The target is a DUF1311 domain-containing protein from Paracoccus.

Target sequence: MRVHFALVLALLPVSAWAQDAQVDKSVIAACFDKAPPGAVDPDCIGMAAGICEAKVGSTTVGISSCAMAEAAEWDTILNREYKATRDQFAKIPGIGDQLQAAQRGWIALRDADCQIAYDRFEGGSMRSIASANCRMQHTAHRALELRNMREP

Starting minibinder sequence: SGDDENNRAIDRVLMAQIRDVLRRLRRTLREAREMGDEDLVEKAEYLIAMLEEMLAKLEQGDRSIPHEKISLYIKIGEALVNDHIAANA

The predicted pose of the binder on its target:
Amino acid sequence: MRVHFALVLALLPVSAWAQDAQVDKSVIAACFDKAPPGAVDPDCIGMAAGICEAKVGSTTVGISSCAMAEAAEWDTILNREYKATRDQFAKIPGIGDQLQAAQRGWIALRDADCQIAYDRFEGGSMRSIASANCRMQHTAHRALELRNMREP
Amino acid sequence: SGDDENNRAIDRVLMAQIRDVLRRLRRTLREAREMGDEDLVEKAEYLIAMLEEMLAKLEQGDRSIPHEKISLYIKIGEALVNDHIAANA
């Protein structure tokens, strides 16, 4: 009769100890809404991340996590704006395909640009912050570009 | 014009932030040299040089460096300082 003793590892809930950086989505919404027609790079991009850093600390982890949290909210806005722009031009043959091709091209450009931003630094801390900032900036700019396509 | 006044206001904020992070980086550099931490010395020297150039350009009214890039280097400098403080607390 073989007796197997099982090692019970007490697993703590990841959500209880892993604290994701939280951004104030209303700050980002206000930044998007107040950007004048045609604007792509309003000064308020990064403001929610800055407020987040004041809460979690301006370390490498704090800064990069806050930038990624703002990028995630800009991604939410981008997807809404992509749908709105697609819907506005739904009656014009070919624009739906052109928008899809443009979005695929933008994803490829974003990923390549942010890989360059990461690789150009020797240190891991500089790389993480530069890459996260690149992703936040690209995503915010694209959300505004998609809205600007609907402007006269 | 209103855009020029807004840009000058942003310039003043960035200059103040650069001066603060430079003061803190110079302290970090001194501590890194005393510890013999050559990796930290190299990183602090690099960031000090970059931020000093950005400050000089802002003081001259030269806007050839985008404000977003200046803000990025300020944040990288802050991270280097604060990671060092945390590691030696």

All structures and binding effects described here are computed predictions, and none has been measured.

## Step 1: Y46Q and A79P

Binder Y46, on helix 2, rests against target F121, while A79, on helix 3, grazes target S58, T59, T60, I63 and I129. With Y46Q and A79P together, computed binding goes down sharply, and the starting design remains the parent. The variant cannot be placed reliably on the target. Proline probably distorts helix 3, though losing the tyrosine ring may also contribute.

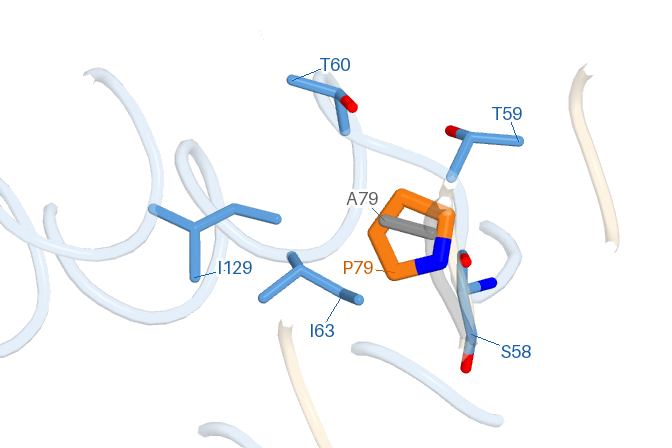
A79P overlaid on the parent's pose, with the old side chain gray, the new one orange, and target S58, T59, T60, I63 and I129 blue. These views use one predicted model apiece and draw its polar contacts as dashes; the discussion ignores those that don't recur across predictions.

## Step 2: L72I and D83N

On binder helix 3, L72 lies against target I129 and N133, and D83 hydrogen-bonds to the backbone and side chain of target T60. The double variant is predicted to bind far more weakly and is dropped. No dependable complex emerges. Isoleucine's branching may fit poorly, or neutral asparagine may be a weaker partner for the threonine.

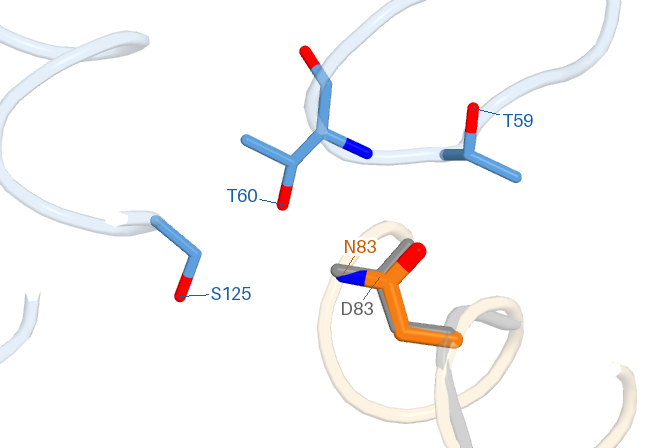
D83N overlaid on the parent's pose, beside target T59, T60 and S125.

## Step 3: A79G

This substitution removes only the binder methyl group that sits near target S58, T59, T60, I63 and I129. Computed binding falls steeply, so alanine stays. There is no trustworthy pose to inspect, but glycine likely loosens the helix and leaves a small gap.

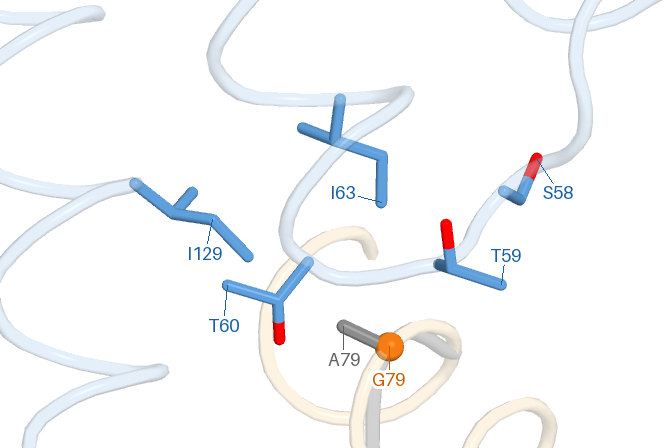
A79G overlaid on the parent's pose, among target S58, T59, T60, I63 and I129.

## Step 4: K43Y and I76V

Binder K43, on helix 2, leans on target M126, and I76, on helix 3, meets the hydrophobic patch of target F121, M126 and I129. Predicted binding is much weaker with this pair, and the parent stands. The modelled placement is too uncertain to give contacts. Valine may underfill the patch, or tyrosine may crowd its edge.

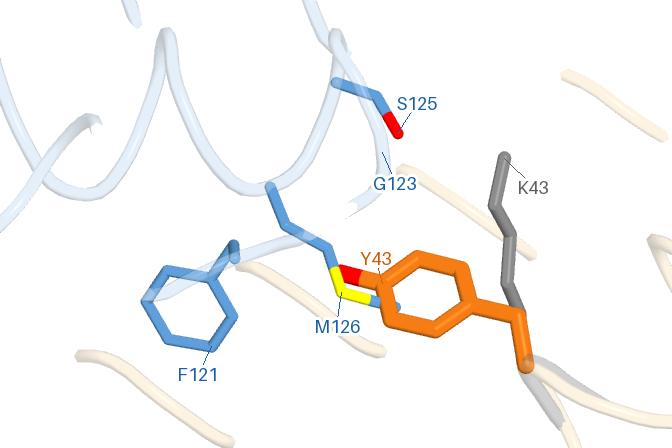
K43Y overlaid on the parent's pose, near target F121, G123, S125 and M126.

## Step 5: K43Q

The binder lysine against target M126 now becomes glutamine. Computed binding goes up, and this variant becomes the parent. Q43 keeps the methionine contact, and binder A79 settles against target T59. A slim, uncharged side chain may suit the rim of the hydrophobic patch better than a charged one.

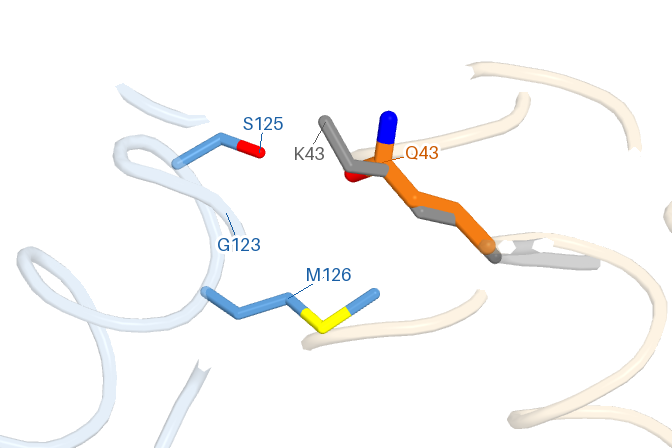
K43Q with target G123, S125 and M126.

## Step 6: P66S and E78R

Binder P66 lies in a loop with no lasting target contact, while E78, on helix 3, sits near another negative charge, target E53. The variant is predicted to bind more tightly, and both substitutions carry forward.

S66 stays free of the target, and R78 just brushes target S58. Binder K75 gains packing against target E53, as does binder Y46 against target F121. Relief of charge repulsion is a plausible reason, but the loop change cannot be separated from it.

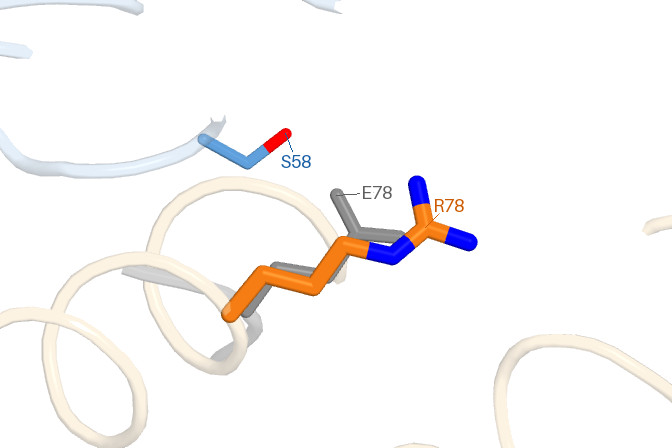
E78R beside target S58.

## Step 7: R78S and L80V

Both binder residues make only glancing contacts from helix 3, R78 with target S58 and L80 with target S125. When they are shortened, computed binding goes down, and neither substitution is kept.

S78 and V80 graze the same partners, and binder D83 packs closer to target T60. However, binder L72 loses its packing with target I129, binder K75 its packing with target E53, and binder A79 a backbone hydrogen bond to target S58. Serine and valine both favor helices less than the residues they replace, which may unsettle helix 3.

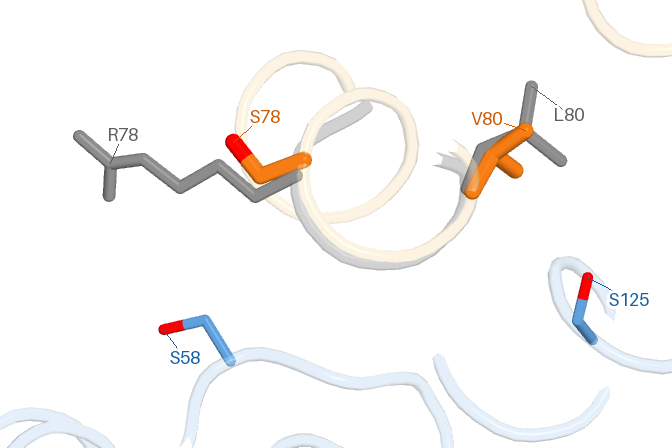
R78S and L80V with target S58 and S125.

## Step 8: L72I and D83N

The pair from step 2 is applied to the current parent, where L72 touches target I129 and N133 and D83 bonds to target T60. Computed binding drops a long way, and the parent is unchanged.

N83 still hydrogen-bonds to the threonine, but I72 keeps only target N133. Also lost are binder K75's packing with target E53, binder A79's bond to target S58, and binder N82's packing with target T59. This suggests a less snug fit along the helix, which either substitution could cause.

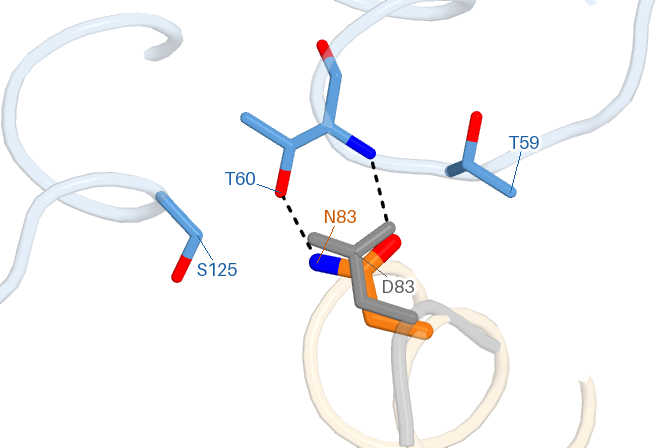
D83N with target T59, T60 and S125.

## Step 9: A79T

Binder A79 now nestles against target T59 and T60, its backbone bonded to that of target S58. With threonine here, the design is predicted to bind much more weakly and is set aside. No reliable pose is found. Taken with glycine and proline, this suggests a close approach that needs a small, helix-favoring residue.

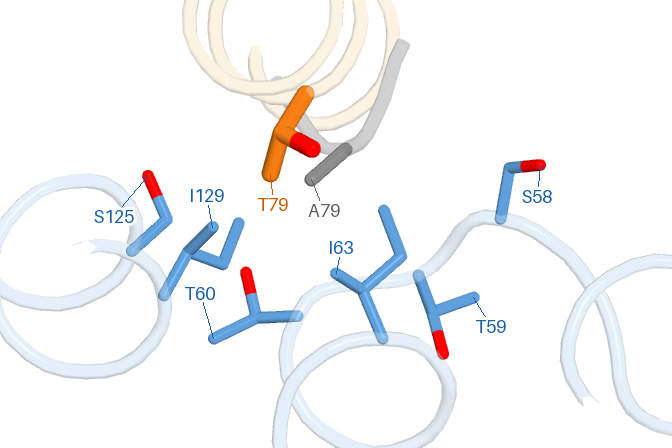
A79T with target S58, T59, T60, I63, S125 and I129.

## Step 10: E5D

Binder E5, on helix 1, has no persistent contact with the target. Computed binding is essentially unchanged by aspartate, and the parent keeps E5. D5 finds no steady partner either, so the target probably does not sense the shorter side chain.

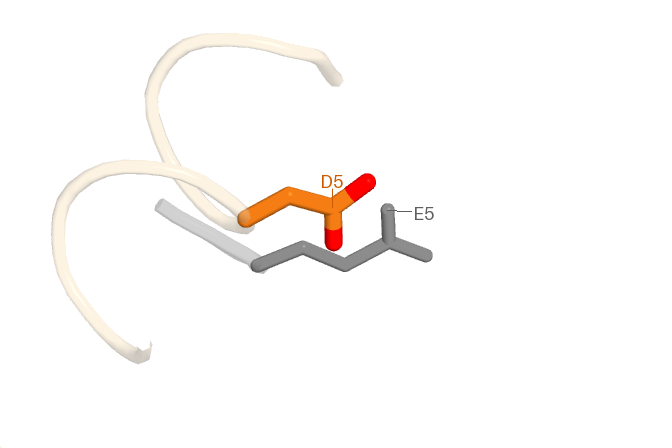
E5D, with no target residue close enough to draw.

## Step 11: E42H

Binder E42, on helix 2, lies close to the like-charged target E122. Histidine leaves predicted binding about where it was and is not carried forward. H42 both hydrogen-bonds to that glutamate and packs against it. This looks favorable, so the contacts do not explain the flat result.

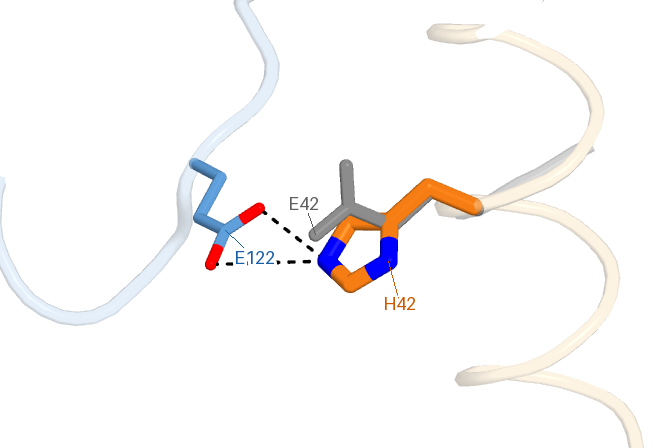
E42H beside target E122.

## Step 12: I76F

In the parent, binder I76 touches target M126 and I129. With phenylalanine, computed binding goes up, giving a new parent.

The ring keeps both partners and also reaches target F121 and A130, while binder R78 closes onto target S58. Binder Q43 and L47 let go of target M126, and binder Y46 of target F121. Fuller coverage of the hydrophobic patch from helix 3 seems to outweigh these losses on helix 2.

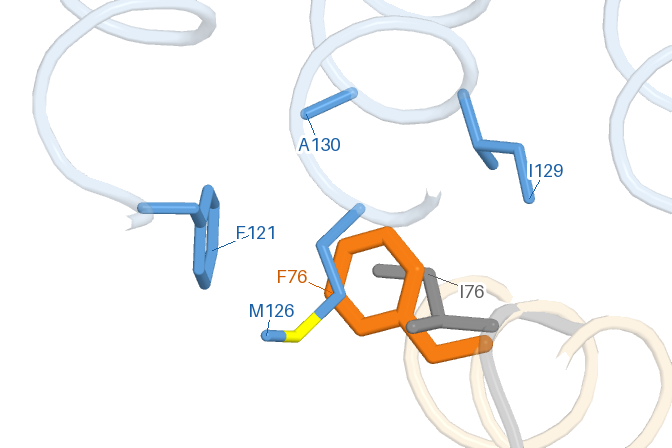
I76F among target F121, M126, I129 and A130.

## Step 13: A79N and D83E

Binder A79 shares a backbone hydrogen bond with target S58 and rests on target T60, the residue to which binder D83 bonds. Lengthening both side chains sends computed binding sharply down, and the variant is discarded.

N79 hydrogen-bonds to target S58 and T60 and touches target I129, while E83 bonds to target T60 and S125. Binder H67 and K75 gain contacts with target D43 and E53, respectively, but binder Y46, Y73 and R78 lose theirs with target M126, F121 and S58. The larger residues may shift the binder, at a cost the new hydrogen bonds do not repay.

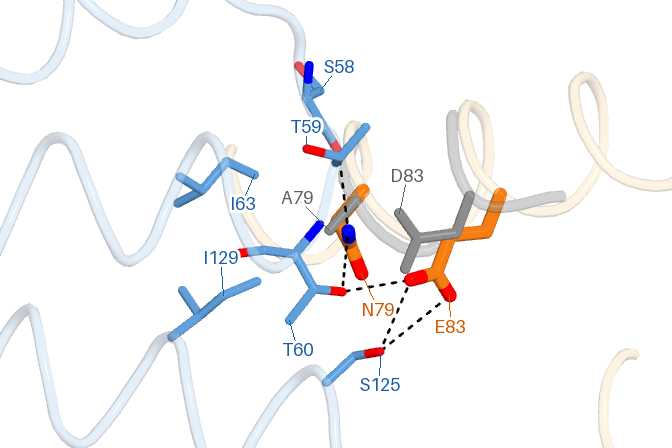
A79N and D83E with target S58, T59, T60, I63, S125 and I129.

## Step 14: F76S

Serine replaces the binder ring that spans target F121, M126, I129 and A130. The variant is predicted to bind far more weakly, so F76 stays.

S76 packs only against target M126 and adds a backbone hydrogen bond to target S125. Nearby contacts rearrange, with binder Y46 moving from target M126 to F121, and binder L47 and L72 picking up target M126 and A130. A small polar residue probably leaves the patch poorly filled despite these adjustments.

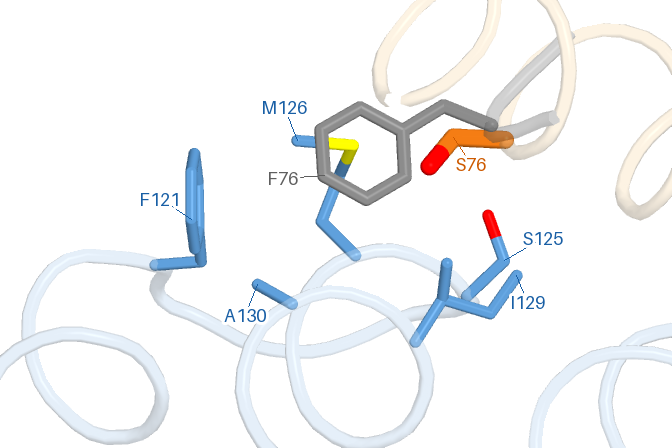
F76S with target F121, S125, M126, I129 and A130.

## Step 15: F76M

The same binder ring on the hydrophobic patch becomes methionine. Computed binding holds roughly level, and the parent is retained. M76 reaches target F121, M126 and A130 but not I129, and binder Q43, Y46 and L47 recover the contacts lost in step 12. A long, flexible hydrophobic chain apparently serves about as well as a ring.

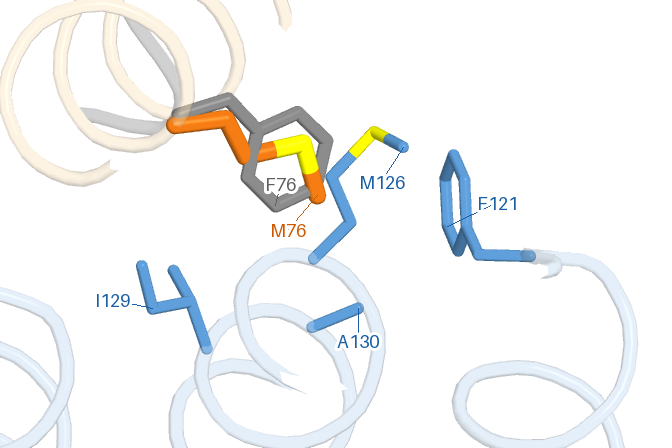
F76M among target F121, M126, I129 and A130.

## The resulting design

The best design comes from step 12 and carries K43Q, P66S, I76F and E78R. It is predicted to bind far more tightly than the start, with a confidently modelled interface.

Final sequence: SGDDENNRAIDRVLMAQIRDVLRRLRRTLREAREMGDEDLVEQAEYLIAMLEEMLAKLEQGDRSISHEKISLYIKFGRALVNDHIAANA

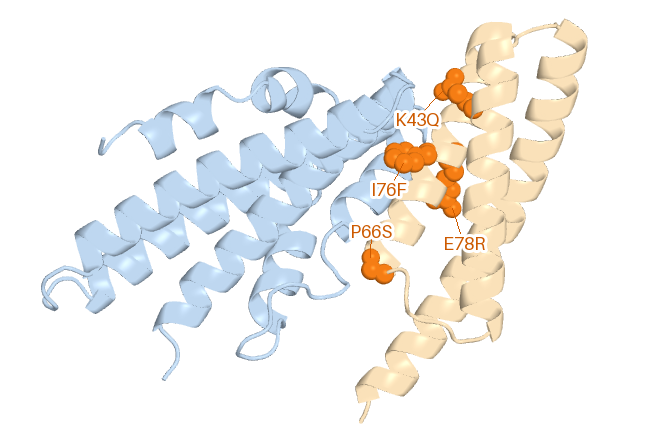
The final complex, with the target pale blue, the binder pale orange, and side chains that differ from the start as orange spheres.

## What this target wants

The predictions favor an interface carried by binder helix 3, with a large hydrophobic residue, phenylalanine or methionine, at position 76 against the patch around target F121 and M126. They also favor alanine at binder position 79, where the helix meets the target loop from S58 to T60.

Binder L72, against target I129 and N133, and binder D83, bonded to target T60, look worth keeping, though neither is changed alone. Polar contacts that are modelled but never directly tested link binder E68 to target N133, binder K75 to target E53 through a salt bridge, and binder N82 to target S58. At the binder's edges, glutamine is favored over lysine at 43, and arginine at 78 is favored together with serine at 66.

The predictions argue against a small polar residue at binder position 76, against larger or helix-breaking residues at 79 and, more tentatively, against negative charge near target E53. Extra hydrogen bonds alone do not ensure tighter computed binding.